# Redesigning a nanobody against elongation factor 1-beta

The target is archaeal elongation factor 1-beta: MELNVVTTLRIMPTDPGIDLESIKEDLEEIVKQFGKIHKTEVKPVAFGLNSLEVVILLNDSKGGMEEIESRVRGLNGVGSVEVIDISRL

The starting nanobody, numbered sequentially along its chain, is: QVQLVETGGGLVQPGGSLKLSCAASGSVSDFLRVGWYRQAPGKQRELVATMIIDGSITSEDSVKGRFTISRDNAKNTVYLQMNSLKPEDTAVYYCNAFDDVGGLRDYWGQGTQVTVSS

Computed backbone of the complex, before any changes:
Amino acid sequence: MELNVVTTLRIMPTDPGIDLESIKEDLEEIVKQFGKIHKTEVKPVAFGLNSLEVVILLNDSKGGMEEIESRVRGLNGVGSVEVIDISRL
Amino acid sequence: QVQLVETGGGLVQPGGSLKLSCAASGSVSDFLRVGWYRQAPGKQRELVATMIIDGSITSEDSVKGRFTISRDNAKNTVYLQMNSLKPEDTAVYYCNAFDDVGGLRDYWGQGTQVTVSS
Repeated sequence: MELNVVTTLRIMPTDPGIDLESIKEDLEEIVKQFGKIHKTEVKPVAFGLNSLEVVILLNDSKGGMEEIESRVRGLNGVGSVEVIDISRL
Repeated sequence: QVQLVETGGGLVQPGGSLKLSCAASGSVSDFLRVGWYRQAPGKQRELVATMIIDGSITSEDSVKGRFTISRDNAKNTVYLQMNSLKPEDTAVYYCNAFDDVGGLRDYWGQGTQVTVSS
């Protein structure tokens, strides 16, 4: 299946103490159903708070963006999910 | 930051061949999409061929069967093999790469001139 859409999610934890690696592992399980993770990066935002930025590859016919967002927002420790970029390859 | 440098352009007779190279340097990775575009004088830049990260290729109809895009990830180099060249292929050829290096963005080379003339 052709992975021809790329999107970047920014995931903010609820607290600085939240384990971003656990969120990343849960995200991998969610994304596997729709596509593939290309990159992940932990970025500092402010005062000890880090975000998780994830670049995801999807197929435009299969979709899955809304379901990924919804499931990620439901994960323990996730405060917000933002789609910061989307492009067709 | 990513820098792209094209080489291999030149003057060639109709029916001839050229192979263009595009060397990537800087903060390089497996690019999400690489490609070649061209711009003839007084015309808009147009797609020649692209390859996305899974290897899928898209080519402009006028070059299908004549031009072949390829990549060597160990050398961070993208190629365009151009065969059966025609005068209408005369243009400046630009290398393009698309990836997340501080955000999803395109990178462009400075271009290399290809002139097909008798």

All structures and binding outcomes here come from computation, not experiment.

## Design 1

The binder receives Arg33Ser and Ile53Thr. Arg33, in CDR1, hydrogen-bonds to the backbone of target Arg88, while Ile53, in CDR2, grazes target His38 and Leu57. The edits are predicted to destabilize the complex greatly, leaving no reliable binding orientation. Serine is probably too short to replace arginine's bond, although either edit could be responsible.

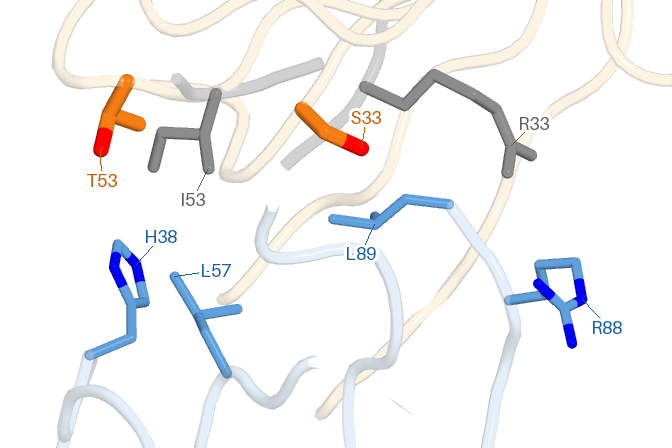
Arg33Ser and Ile53Thr near target His38, Leu57, Arg88 and Leu89, with old side chains gray, new ones orange and target residues blue. Dashes in these pictures mark polar contacts in a single prediction; only those that persist from model to model count as bonds in the text.

## Design 2

Ser56Gly removes a CDR2 side chain resting against target Glu2, and Val101Asp changes a CDR3 residue with no lasting target contact. This pair is predicted to stabilize the complex, and both edits carry forward. Gly56 only brushes Glu2 and Asp101 finds no steady partner, so the contacts do not explain the gain.

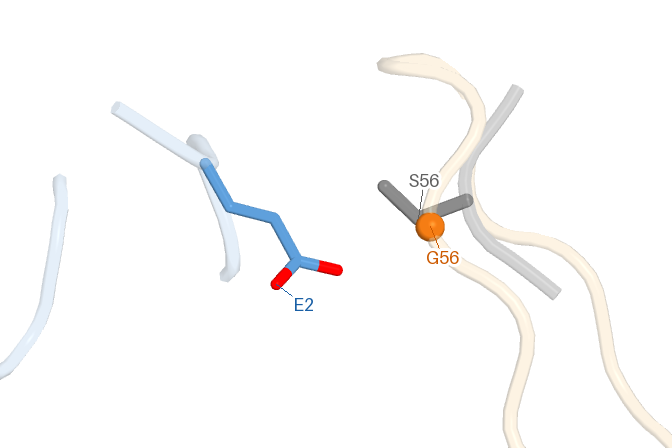
Ser56Gly beside target Glu2.

## Design 3

The edits are Asp30Leu, Asp54Tyr, Gly56Phe and Phe98Leu. Asp30 and Gly56 lightly touch target His38 and Glu2, respectively. Asp54 hydrogen-bonds to the target's Leu3 backbone, and Phe98, in CDR3, lies against target Ser87 and Leu89.

Compared with the best design so far, a large destabilization is predicted. Tyr54 meets target Leu3, Lys36 and Leu57, and Phe56 meets Glu2, but Leu98 hardly reaches Leu89. The binder also loses the packing of Ile52 against target Glu2 and of Leu104 against target Asp85. The added CDR2 bulk apparently cannot offset these losses.

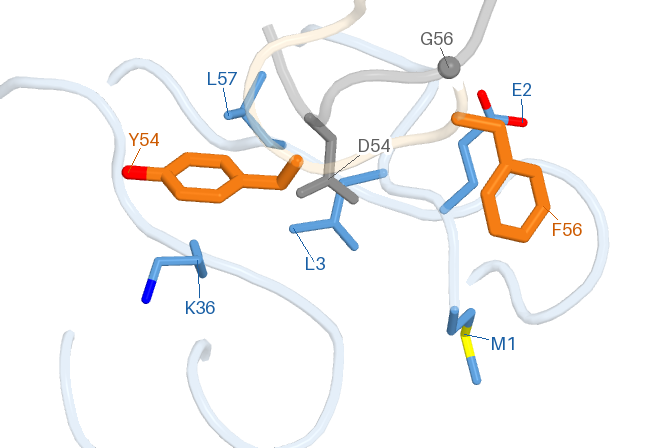
Asp54Tyr and Gly56Phe with target Glu2, Leu3, Lys36 and Leu57.

## Design 4

Arg33Gly accompanies Ile53Met. In the best design so far, Arg33 skims target Arg88 and Leu89, and Ile53 skims target His38 and Leu57. The combination is predicted to destabilize the complex severely, and its placement is uncertain. Such light contacts explain little; the original side chains may also support the binder's loops.

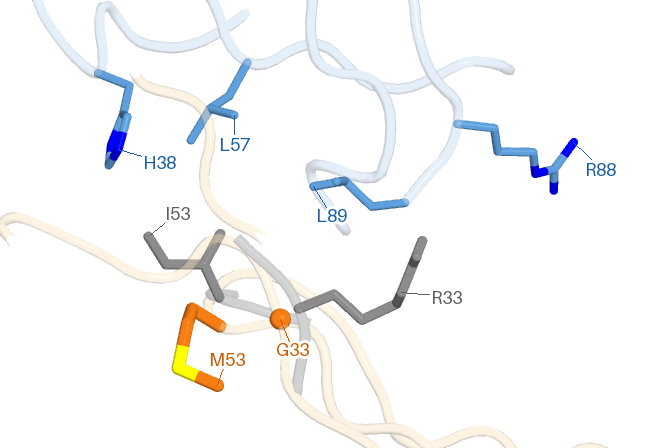
Ile53Met and Arg33Gly, overlaid on the earlier pose, near target His38, Leu57, Arg88 and Leu89.

## Design 5

Leu104Phe enlarges a CDR3 side chain that sits against target Val6 and Asp85. The edit is predicted to stabilize the complex and is kept. Phe104 retains those neighbors and adds target Thr7, Ile86 and Ser87, suggesting that its flat ring covers the strands more fully. Binder Ile53 and Asp100 also settle against target Leu57 and Lys39, respectively.

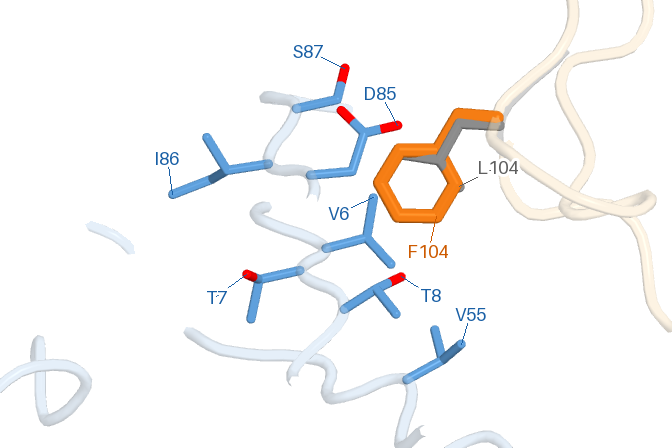
Leu104Phe among target Val6, Thr7, Asp85, Ile86 and Ser87.

## Design 6

Ile57Thr makes a CDR2 residue more polar at a position without steady target contact. Predicted stability is essentially unchanged, and the edit is not adopted. Thr57 also stays clear of the target. Binder Asp54 no longer sits close to the like-charged target Glu2, but this brings no evident benefit.

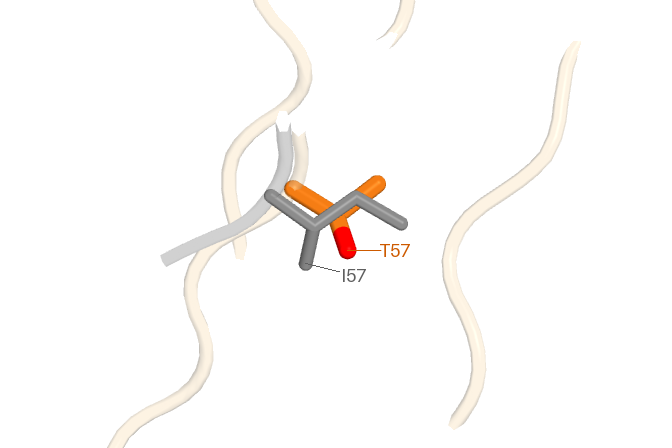
Ile57Thr, with no target residue close enough to be drawn.

## Design 7

Phe98Pro replaces the ring lying against target Ser87 and Leu89. This edit alone is predicted to destabilize the complex sharply, and no dependable orientation emerges. Proline offers less nonpolar surface and restricts the backbone, so lost packing, a distorted CDR3 or both may be the cause.

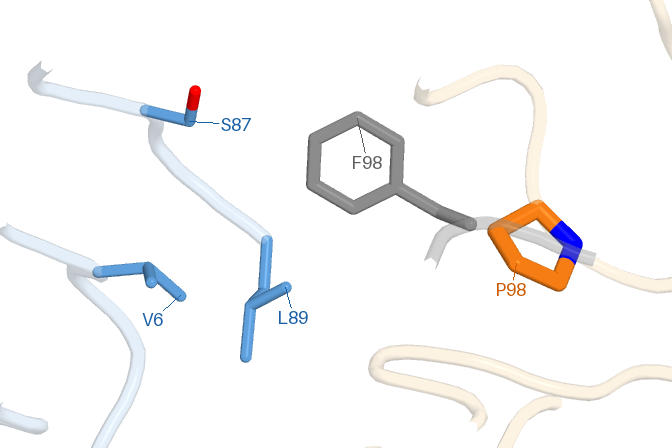
Phe98Pro near target Val6, Ser87 and Leu89.

## Design 8

This design combines Leu32Lys, Arg33Pro, Ile53Tyr and Phe104Leu. Leu32, in CDR1, nestles among target Val6, His38 and Leu89. Arg33 brushes target Arg88 and Leu89, Ile53 contacts target Leu57, and Phe104 covers target Val6, Thr7 and Asp85 through Ser87.

The modelled complex is greatly destabilized, with no trustworthy placement. A charged lysine in Leu32's largely nonpolar site is one plausible cause, and proline in CDR1 is another.

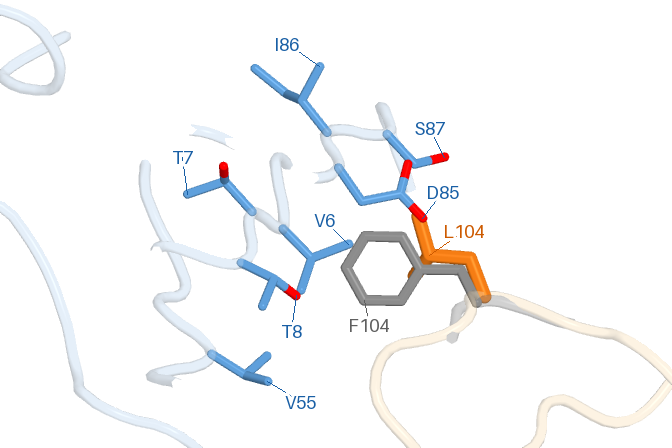
Phe104Leu, overlaid on the earlier pose, near target Val6, Thr7 and Asp85 through Ser87.

## Design 9

The edits are Leu32Met, Asp54Asn, Phe98Arg and Phe104Ile. Leu32, Phe98 and Phe104 together cover the target surface around Val6, Ser87 and Leu89, while Asp54 bonds to the target's Leu3 backbone. Together the edits are predicted to destabilize the complex heavily, and the binder cannot be placed reliably. Removing both rings while putting a charge beside target Leu89 may disrupt the hydrophobic center of the interface.

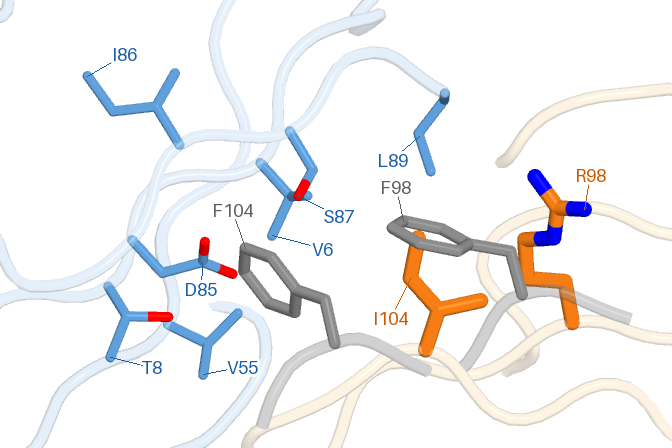
Phe104Ile and Phe98Arg near target Val6, Asp85, Ser87 and Leu89.

## Design 10

Phe98Gln and Phe104Ser put polar groups in place of the rings that flank target Ser87 and reach Leu89 and Val6, respectively. The predicted result is a much less stable complex. Gln98 hydrogen-bonds to target Ser87, and Ser104 to target Asp85 and Ser87. These bonds probably repay too little for the lost packing, since polar groups must give up bonds to water to form them.

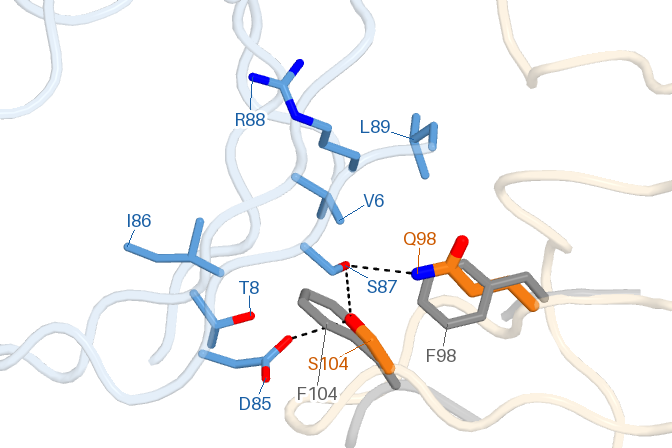
Phe104Ser and Phe98Gln with target Val6, Asp85, Ser87 and Leu89.

## Design 11

Ile52Leu, Asp54Thr, Asp100Leu and Phe104His arrive together. Ile52 rests against target Glu2, Asn4 and Leu89, and Asp54 bonds to the target's Leu3 backbone. Asp100 forms a salt bridge with target Lys39, and Phe104 spans the strands carrying target Val6 and Asp85.

The set is predicted to destabilize the complex markedly. Leu52 keeps the same neighbors, Thr54 touches target Leu3 without the hydrogen bond, and Leu100 meets target Val6 as binder Asp101 takes over the salt bridge. His104 makes no steady contact, a likely contributor that cannot be separated from the others.

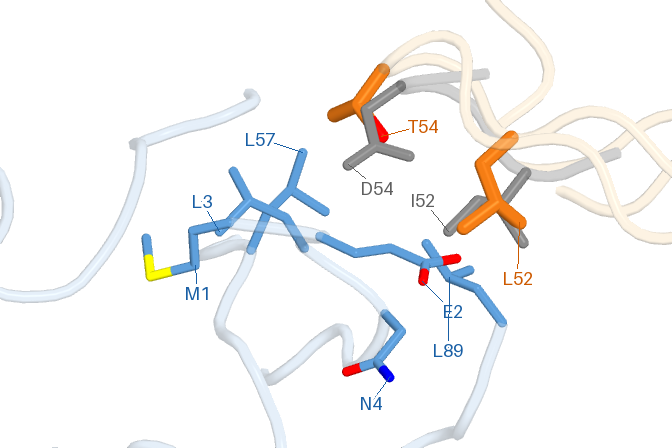
Ile52Leu and Asp54Thr with target Glu2, Leu3, Asn4 and Leu89.

## Design 12

Asp30Arg reverses a charge at the edge of target His38, and Ile52Val shortens the side chain touching target Glu2, Asn4 and Leu89. A large loss of stability is predicted. Arg30 remains peripheral, whereas Val52 holds only Leu89, and binder Leu32 loses its packing against that target residue. Valine may be too small here, though the charge reversal could also matter.

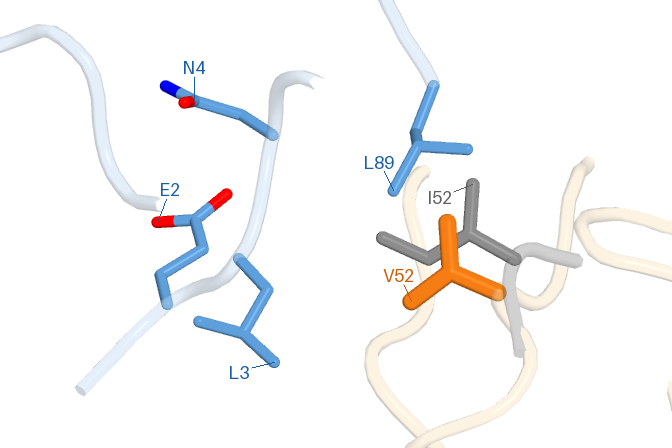
Ile52Val near target Glu2, Asn4 and Leu89.

## Design 13

The binder takes Asp30Thr, Arg33Met, Phe98Ser and Asp100Phe. Asp30 grazes target His38, and Arg33 grazes target Arg88 and Leu89. Phe98 leans on target Ser87 and Leu89, and Asp100 pairs with target Lys39. These edits are predicted to destabilize the complex greatly, leaving its arrangement unresolved. Losing Phe98 is a reasonable suspect, though not the only one.

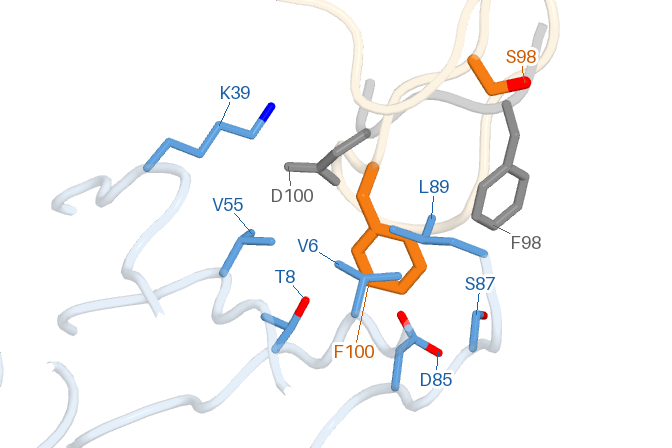
Asp100Phe and Phe98Ser near target Val6, Lys39, Ser87 and Leu89.

## Design 14

Asp100Tyr replaces the CDR3 residue that makes a salt bridge and a backbone hydrogen bond with target Lys39. The edit is predicted to leave stability about the same and is set aside. Tyr100 keeps the backbone bond, contacts target Thr8, Glu41 and Val55, and hydrogen-bonds to target Glu53, while binder Asp99 inherits the salt bridge. However, binder Asp101 now approaches the like-charged target Glu41, and Phe104 loses target Thr7. Gains and losses seem to cancel.

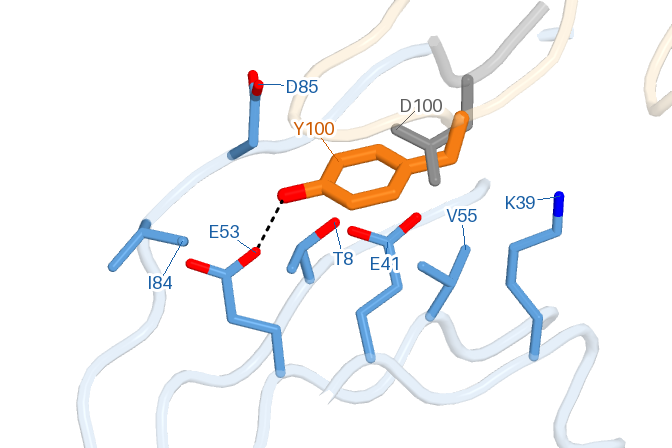
Asp100Tyr among target Thr8, Lys39, Glu41, Glu53 and Val55.

## Design 15

The edits are Gly56Ser, Ile57Gln, Phe98Arg and Asp99Tyr. Gly56 brushes target Glu2, Ile57 and Asp99 lack steady partners, and Phe98 contacts target Ser87 and Leu89. The prediction is a strongly destabilized complex with no clear binding orientation. Arginine at 98 probably suits the nonpolar Leu89 poorly, although it is not tested alone.

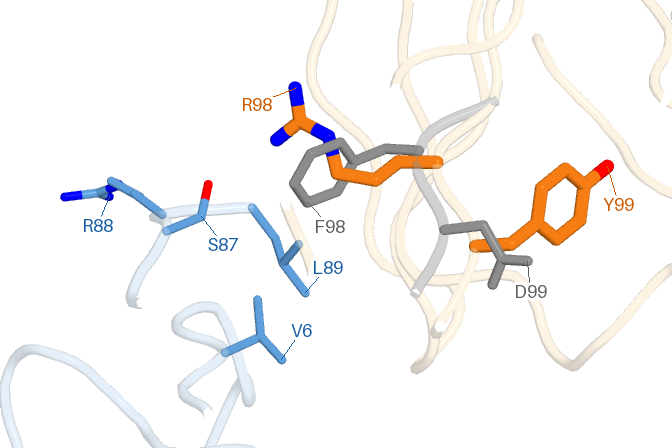
Phe98Arg and Asp99Tyr, overlaid on the earlier pose, near target Val6, Ser87, Arg88 and Leu89.

## Design 16

Ile57Thr and Asp99Ile, both at positions without steady contacts, join Asp100Tyr and Phe104Leu. Asp100 pairs with target Lys39, and Phe104 covers target Val6, Thr7 and Asp85 through Ser87. This combination is predicted to stabilize the complex, and all its edits carry forward.

Tyr100 lies against target Lys39 and Val55 and hydrogen-bonds to target Glu41 and Glu53. Leu104 returns to target Val6 and Asp85, while Thr57 and Ile99 have no lasting contact. Binder Arg33 bonds to the target's Arg88 backbone again, and binder Gly102 gains a backbone bond to target Lys43. Since Ile57Thr and Asp100Tyr were each neutral alone, and phenylalanine previously outperformed leucine at 104, the benefit probably depends on how the CDR3 residues fit together.

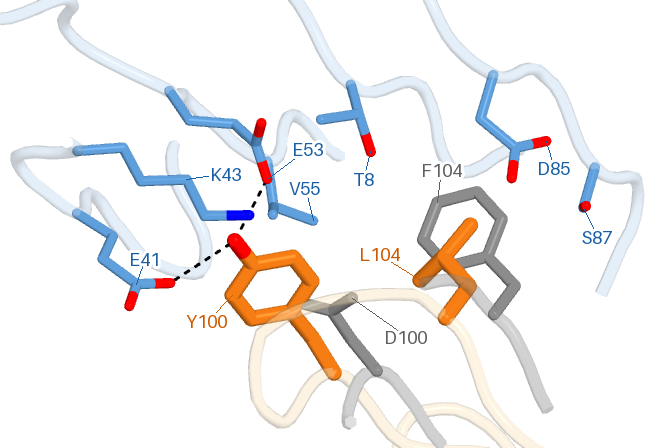
Phe104Leu and Asp100Tyr with target Glu41, Glu53, Val55 and Asp85.

## Design 17

Ile52Gly removes the side chain touching target Glu2, Asn4 and Leu89, and Phe98Met replaces the ring against target Ser87 and Leu89. Relative to the best design so far, the pair is predicted to destabilize the complex substantially. Gly52 loses contact, Met98 retains only Leu89, and the binder shifts, breaking the bonds from its Arg33 and Asp54 to the target backbone. The original side chains likely help hold it in register.

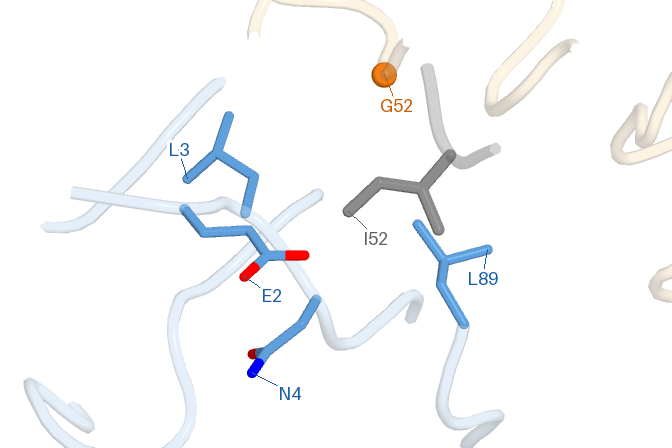
Ile52Gly near target Glu2, Asn4 and Leu89.

## Design 18

Arg33Trp replaces a residue that bonds to the backbone of target Arg88 and rests against Leu89. By itself, it is predicted to destabilize the complex severely, with no credible placement. A rigid indole probably cannot reproduce arginine's flexible reach and hydrogen bonding.

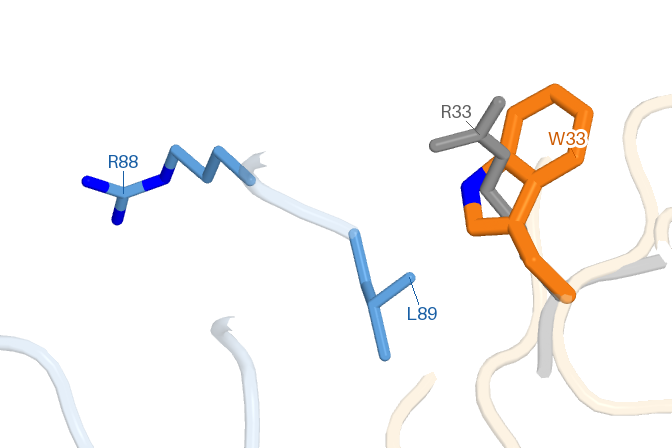
Arg33Trp, overlaid on the earlier pose, beside target Arg88 and Leu89.

## Design 19

Leu32Arg changes the residue among target Val6, His38 and Leu89, while Leu104Phe changes the one against target Val6 and Asp85. A large destabilization is predicted, and the orientation becomes uncertain. Burying a charge at 32 is the likelier cause, since Phe104 helped earlier, but the ring may also fit the altered CDR3 less well.

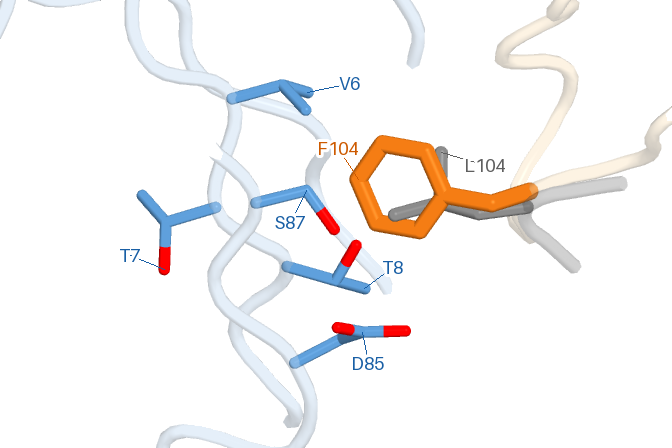
Leu104Phe, overlaid on the earlier pose, near target Val6, Thr8, Asp85 and Ser87.

## The final design

Design 16 is the best overall: QVQLVETGGGLVQPGGSLKLSCAASGSVSDFLRVGWYRQAPGKQRELVATMIIDGGTTSEDSVKGRFTISRDNAKNTVYLQMNSLKPEDTAVYYCNAFIYDGGLRDYWGQGTQVTVSS

It differs from the start by Ser56Gly, Ile57Thr, Asp99Ile, Asp100Tyr and Val101Asp. Its interface is modelled with confidence, and its complex is predicted to be far more stable than the starting one.

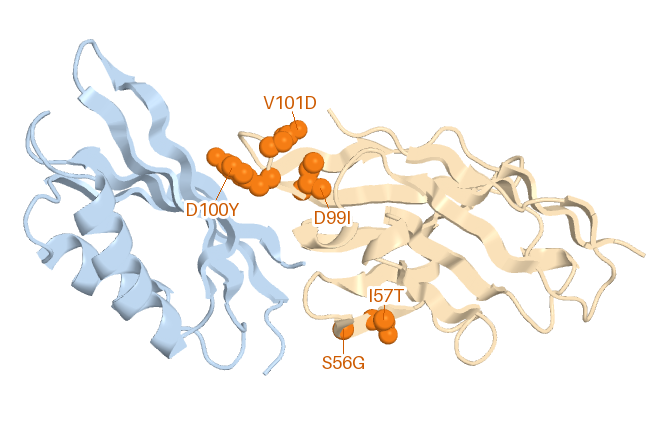
The final complex, with the target pale blue, the binder pale orange and side chains that differ from the start as orange spheres.

## What the target wants

The predictions favor nonpolar coverage of the target surface around Val6 and Leu89, supplied by binder Leu32, Ile52, Phe98 and either leucine or phenylalanine at 104, depending on the rest of CDR3. Around this center, they favor keeping binder Arg33 and Asp54, which bond to the target backbone at Arg88 and Leu3. Tyrosine at binder position 100 can contact target Val55 while bonding to Glu41 and Glu53, but it accompanies a gain only in combination with other edits.

The predictions argue against replacing Arg33 or Phe98, shrinking Ile52, placing a charge at 32, or trading the CDR3 phenylalanines for polar side chains. Of these, only Phe98Pro and Arg33Trp were tested alone, so the other warnings are inferences from combined edits.